Researcher: The target is a bacterial acyl-CoA thioesterase, with this sequence: METQPVRVDDIDDLGHVNTVVYLRWVQDVAAAHWESATSPAERADIGWVVLRQEIDYKHPARPGDDVIGRTWVGRPSAATFERHTEILRARDQRVLARARSLWCPVHPGTGRLRRIDSTLHDRFYAH

The starting minibinder is: PRFYKNMKIIIELLPDKDGELKKVINLFVEFPDGSKKYDGGHMSDSYEEALDNFDALFEKFLQ

Folding the sequences together gives this model.
Amino acid sequence: METQPVRVDDIDDLGHVNTVVYLRWVQDVAAAHWESATSPAERADIGWVVLRQEIDYKHPARPGDDVIGRTWVGRPSAATFERHTEILRARDQRVLARARSLWCPVHPGTGRLRRIDSTLHDRFYAH
Amino acid sequence: PRFYKNMKIIIELLPDKDGELKKVINLFVEFPDGSKKYDGGHMSDSYEEALDNFDALFEKFLQ
Repeated sequence: METQPVRVDDIDDLGHVNTVVYLRWVQDVAAAHWESATSPAERADIGWVVLRQEIDYKHPARPGDDVIGRTWVGRPSAATFERHTEILRARDQRVLARARSLWCPVHPGTGRLRRIDSTLHDRFYAH
Repeated sequence: PRFYKNMKIIIELLPDKDGELKKVINLFVEFPDGSKKYDGGHMSDSYEEALDNFDALFEKFLQ
């Protein structure tokens, strides 16, 4: 989980954090999770692309809030990896948004789909 | 874009022919009153580029 401050430039005309900012937080949390579970060599060999991002907005974040990203991987499929993310307000841990993401592993140089081995998958699934 | 409590956003990026991930972007928005809007067929090179242009995509739904 990572705490991130709300930035001033990300505020809409009603004083709430813009909806696109939540999508960027979800992306950042996913990237941090991948980085925490892998070596530099593995990261150089495997790229990830998002196929689908679903997000449910629950409560607005406002200036002065700090947010936490909580993320985990769900059940695998042959070609896709399901990820779940909650964006929480740090002070009371209220869920501000929930996301479900589908990712595909790719070769970084070509963008073509690839597989990852079962040992890496199990490590990533565990955290 | 303006925050709407209980709004759902779905962004789909589909591979083009031959499995390359040059993306057709489909955007679905469900608003709190249950109304739904869809806009598809946008081309983008990546999800990050799609997010950079999100305001323009979202404003189409407000018309």

Modeller: Every structure and outcome here is a computed prediction, not a laboratory measurement.

Researcher: Is the Y47S design a poorer binder than the starting one?

Modeller: Yes, it is predicted to be poorer. Y47, in the binder's helix, rests against target Q27, V50 and Q53 and hydrogen-bonds to Q53. Serine probably offers too little bulk, though this design cannot be placed reliably on the target. The start remains the baseline.

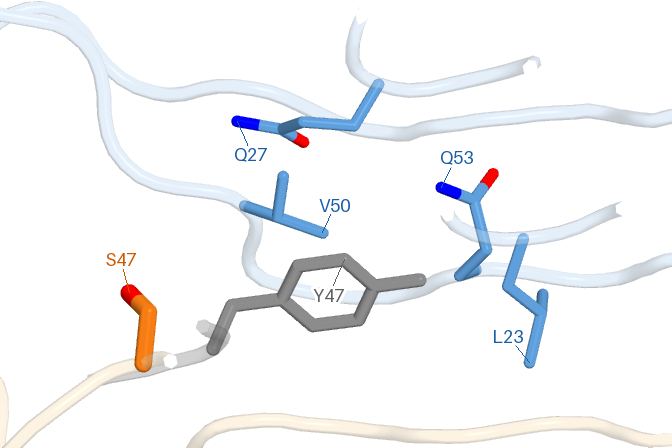
Y47S overlaid on the earlier pose, with the old side chain gray, the new one orange, and target L23, Q27, V50 and Q53 blue. Each close-up shows one of several predicted models, with close polar atoms joined by dashes; the text counts only contacts that most of the models share.

Researcher: How would binding shift with Y47L?

Modeller: It is predicted to stay about level. Leucine trades the tyrosine's contacts for packing against target L23, and binder E48 and L51 lose hydrogen bonds. Taken with serine, this suggests that a sizeable hydrophobic group matters more than the hydroxyl. The baseline keeps Y47.

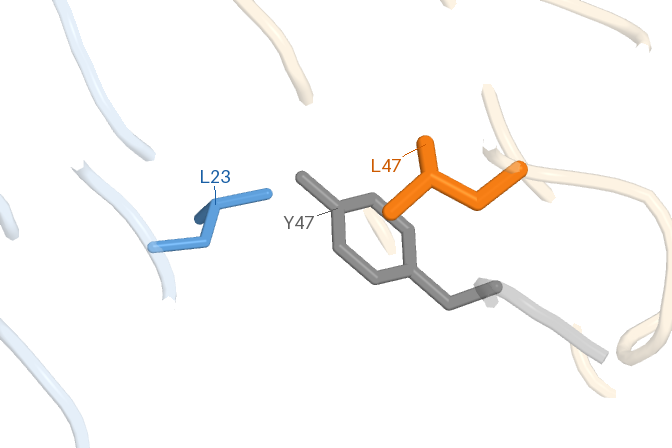
Y47L beside target L23, with the old binder overlaid on the new pose.

Researcher: Which direction does binding move with K8Y?

Modeller: Downward, in the prediction. K8, on the binder's first strand, lies against target D56. Lysine plausibly suits that acidic neighbour better, but the tyrosine design's pose is too uncertain to confirm this.

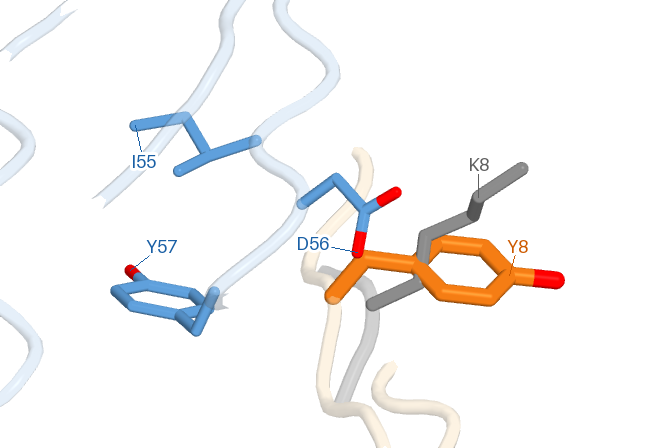
K8Y with target I55, D56 and Y57.

Researcher: Can you tell me how binding shifts, if at all, with I11S?

Modeller: Predicted binding hardly shifts. Binder I11 pairs with target Q53 through the backbone, which serine could also do in principle. No dependable pose shows whether it does, and I11 stays.

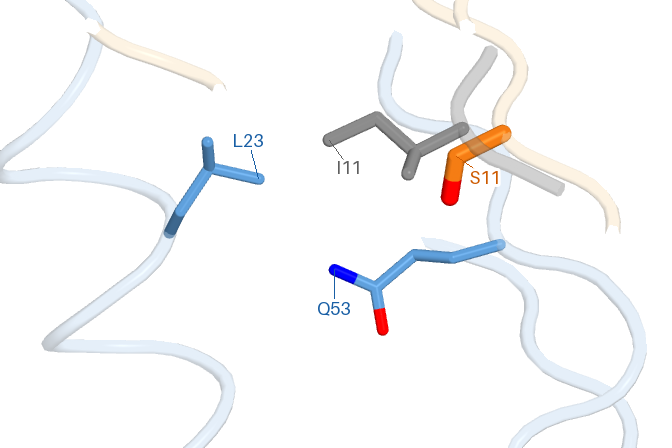
I11S with target L23 and Q53.

Researcher: Say whether Y4P together with K23Y raises binding.

Modeller: It does in the prediction, and this design becomes the baseline. On the binder's second strand, K23 has no persistent contact, whereas Y23 packs against target V50 and hydrogen-bonds to its backbone. Binder loop residue Y4 only grazes target Y57, and proline makes no lasting contact. The binder's helix also gains packing against target T19 and V20, while its P1 and R2 lose contacts. Y23 looks the likelier contributor, but neither mutation is tested alone.

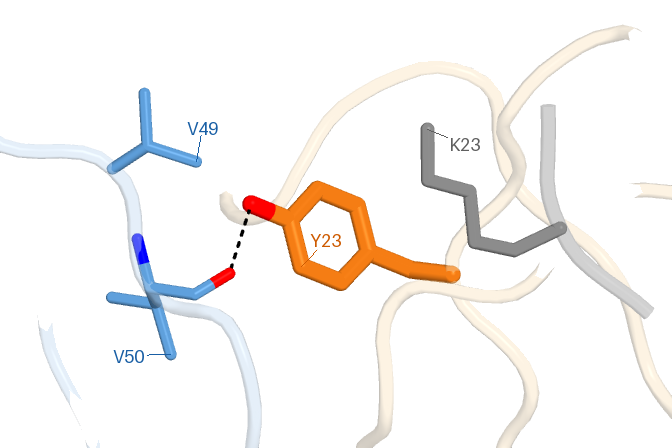
K23Y near target V49 and V50, with the old binder overlaid on the new pose.

Researcher: Is the L13R design a poorer binder than this baseline?

Modeller: Yes, poorer as modelled. Binder L13 packs against target L51 and pairs with its backbone. Arginine keeps both interactions and also reaches target V49, so the cost may come from putting a charge among hydrophobic side chains.

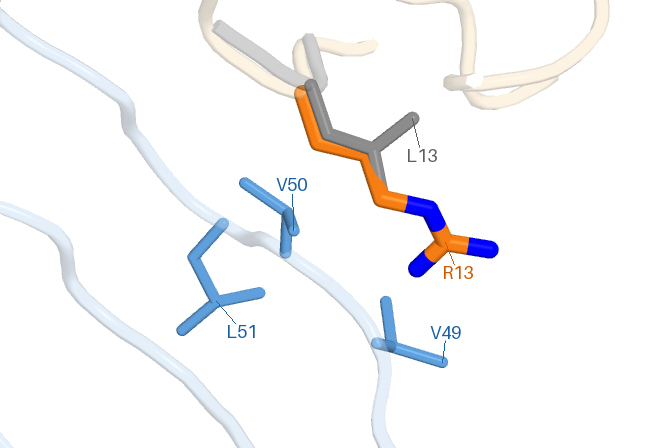
L13R with target V49, V50 and L51.

Researcher: How would binding shift if the binder took on F58V?

Modeller: It is expected to strengthen, and F58V joins the baseline. Both side chains touch target T19 from the binder's helix. Elsewhere, binder D55 gains packing against target N18, and binder I10 against target E54. The smaller residue may let the helix settle more comfortably.

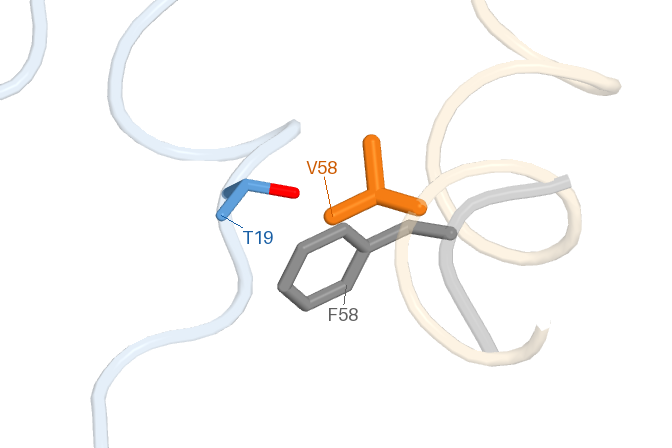
F58V beside target T19.

Researcher: Which direction does binding move with F54M?

Modeller: Sharply upward, by prediction, so this mutation is carried forward too. In the binder's helix, phenylalanine touches target T19, V20 and L23, while methionine touches only V20 and L23. The contacts alone don't explain the gain. A flexible chain may fit this hydrophobic patch better than a rigid ring.

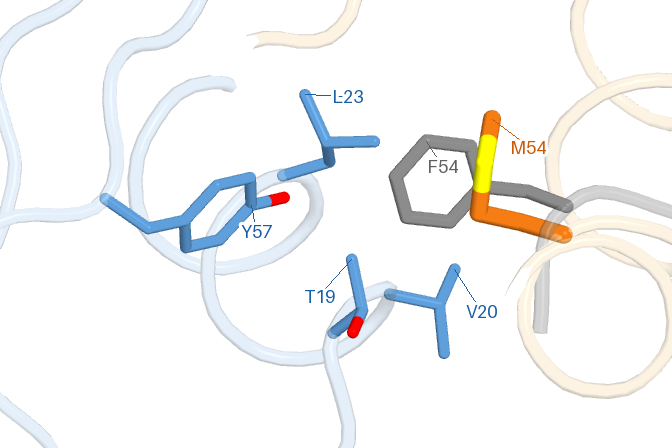
F54M with target T19, V20, L23 and Y57.

Researcher: How does binding shift, if at all, with N6K plus I9V?

Modeller: The prediction shifts downward. On the binder's first strand, V9 keeps the backbone bond to target I55 and the packing against target Y57, but loses isoleucine's packing against I55. Binder N6 brushes target Y57 and K58, and lysine brushes only Y57. Valine's shorter reach could matter, but either mutation may be responsible.

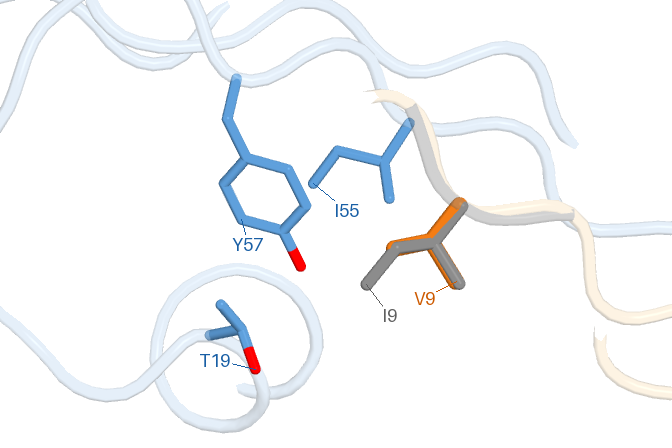
I9V with target T19, I55 and Y57.

Researcher: Say whether K8N with I10E raises binding.

Modeller: It doesn't; it lowers predicted binding. In the baseline, binder K8 lies against target E54 and D56, forming a salt bridge with E54. Asparagine instead hydrogen-bonds to target D56 and the I55 backbone. Binder I10 packs against target R52 and E54; glutamate there forms a salt bridge with R52 but sits close to the negative E54. Poorer charge matching may outweigh the new bonds, though the two mutations' effects can't be separated.

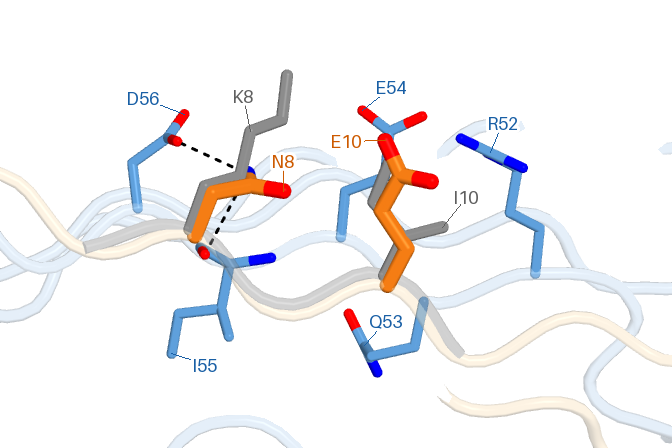
K8N and I10E with target R52, Q53, E54, I55 and D56.

Researcher: If I11T went into the binder, would the complex be more or less stable?

Modeller: Less stable, as computed. The backbone bond to target Q53 survives, but binder Y47 loses its hydrogen bond to Q53 and binder M54 loses contact with target V20. Serine is about neutral here on the starting baseline, so polarity alone is a weak explanation. The effect may be indirect and depend on the surrounding design.

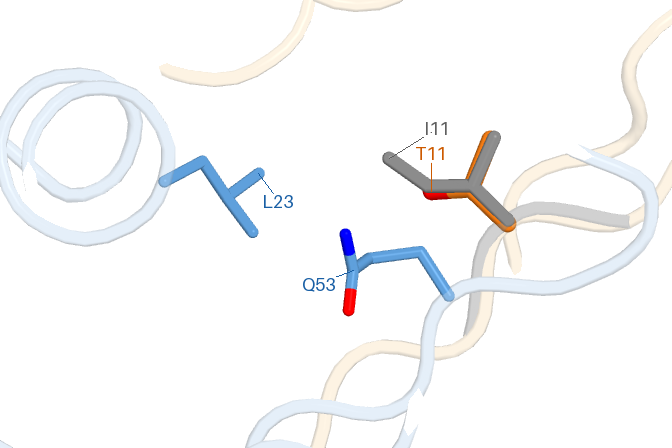
I11T with target L23 and Q53.

Researcher: Is the I9S design a poorer binder than the baseline?

Modeller: Yes, it is predicted to be. Serine keeps the backbone pairing and adds a hydrogen bond to target Y57, but no longer packs against target I55. Binder M54 and D55 also lose packing against target V20 and N18, respectively. A polar bond apparently cannot replace isoleucine's hydrophobic fit.

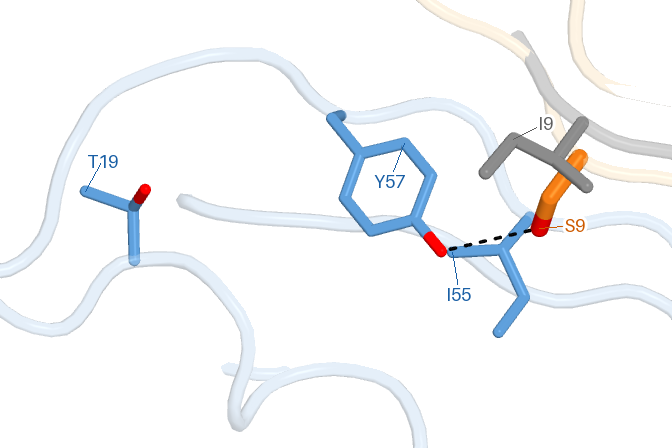
I9S with target T19, I55 and Y57.

Researcher: How would binding shift with D55N and V58R?

Modeller: It is expected to weaken greatly. Binder D55 hydrogen-bonds to the backbone of target T19 and V20, at the start of a helix, where exposed amide groups generally welcome a negative charge. Asparagine loses those bonds and bonds to target N18 instead. Binder R58 keeps the T19 contact and adds a salt bridge to target D12. Losing the helix cap is a plausible cause, but bulk at binder position 58 could also contribute.

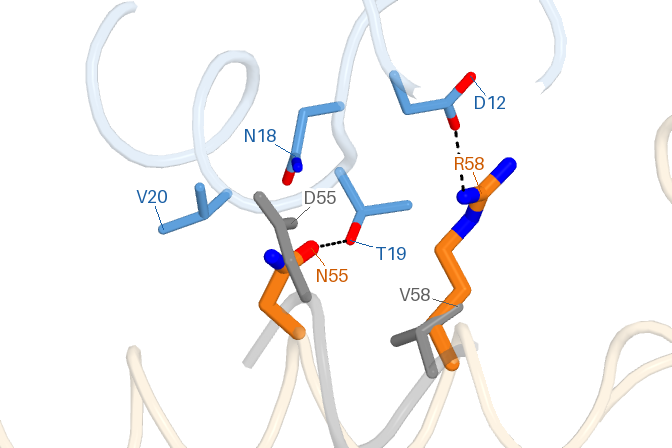
D55N and V58R with target D12, N18, T19 and V20.

Researcher: Which direction does binding move with M54W and V58Y?

Modeller: Steeply downward, in the prediction. Tryptophan keeps methionine's contacts, adds packing against target I55 and Y57, and hydrogen-bonds to target T19 and Y57. Tyrosine still touches T19 and adds a hydrogen bond to target D12. More contacts need not mean a better fit: since replacing phenylalanine helps at both positions, large rings may crowd this face of the binder's helix.

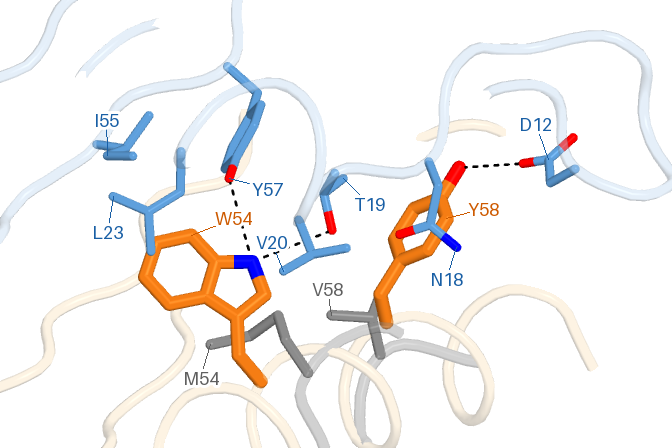
M54W and V58Y with target D12, N18, T19, V20, L23, I55 and Y57.

Researcher: Can you tell me how binding shifts, if at all, with I9F?

Modeller: Modelled binding shifts far downward. Phenylalanine retains the backbone bond and packing with target I55 but loses target Y57. Binder Y23 and D55 also lose packing against target V50 and N18, respectively. The ring may be too large to sit as isoleucine does without disturbing the wider interface.

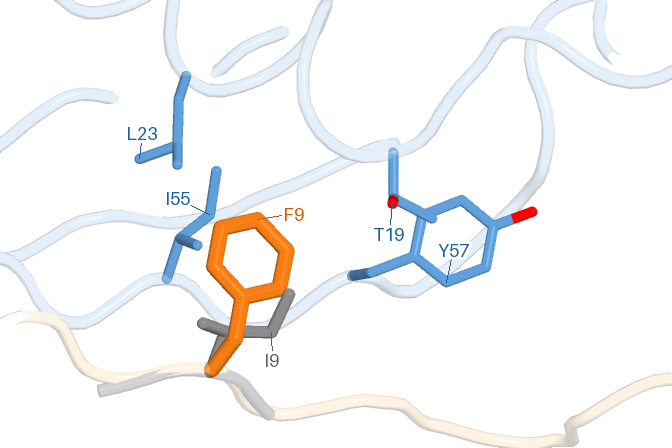
I9F with target T19, L23, I55 and Y57.

Researcher: Say whether N6V raises binding.

Modeller: It doesn't; predicted binding falls a long way. Binder N6 only skims target Y57 and K58, and valine skims Y57. Binder K8 loses packing against target E54, while binder F3 gains contact with target L14. These small changes don't explain so large a drop.

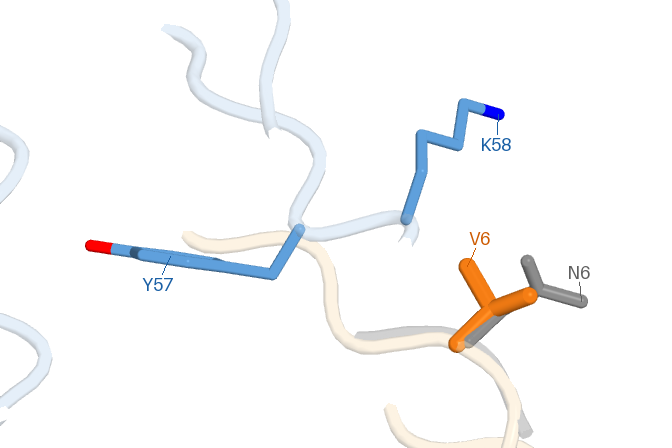
N6V with target Y57 and K58.

Researcher: Which design is best overall?

Modeller: The one carrying Y4P, K23Y, F54M and F58V. It is predicted to bind far better than the start, and its interface is modelled with confidence. Its sequence is: PRFPKNMKIIIELLPDKDGELKYVINLFVEFPDGSKKYDGGHMSDSYEEALDNMDALVEKFLQ

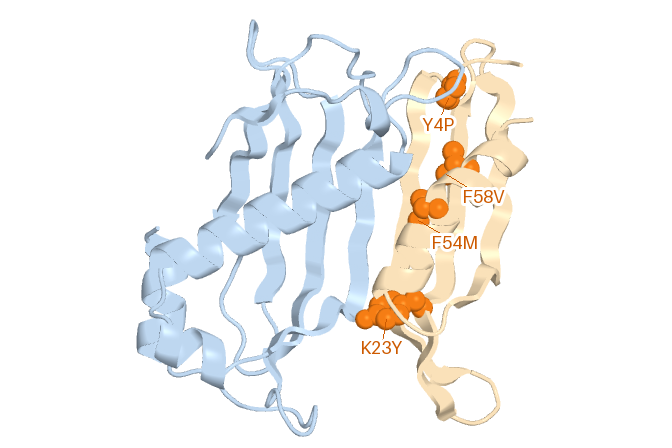
The whole final complex, with the target pale blue, the binder pale orange, and side chains that differ from the start as orange spheres.

Researcher: What does this target want from a binder?

Modeller: The predictions favor a strand that pairs with the target's backbone, here through binder M7, I9, I11 and L13 opposite target Y57, I55, Q53 and L51. Along the binder strand, they prefer isoleucine's hydrophobic shape at 9, leucine over arginine at 13, and K8 with I10 beside target E54. N6 is worth keeping despite its faint contacts. Binder Y23, favored together with P4, adds a hold on target V50.

On the binder's helix, they favor a sizeable hydrophobic residue at 47, flexible methionine at 54 against target V20 and L23, and compact valine at 58 against target T19. Aspartate at 55 probably helps by capping the target's helix. They argue against aromatic rings at binder positions 8, 9, 54 and 58, serine at 9 or 47, threonine at 11, and giving up a good fit for extra hydrogen bonds or salt bridges.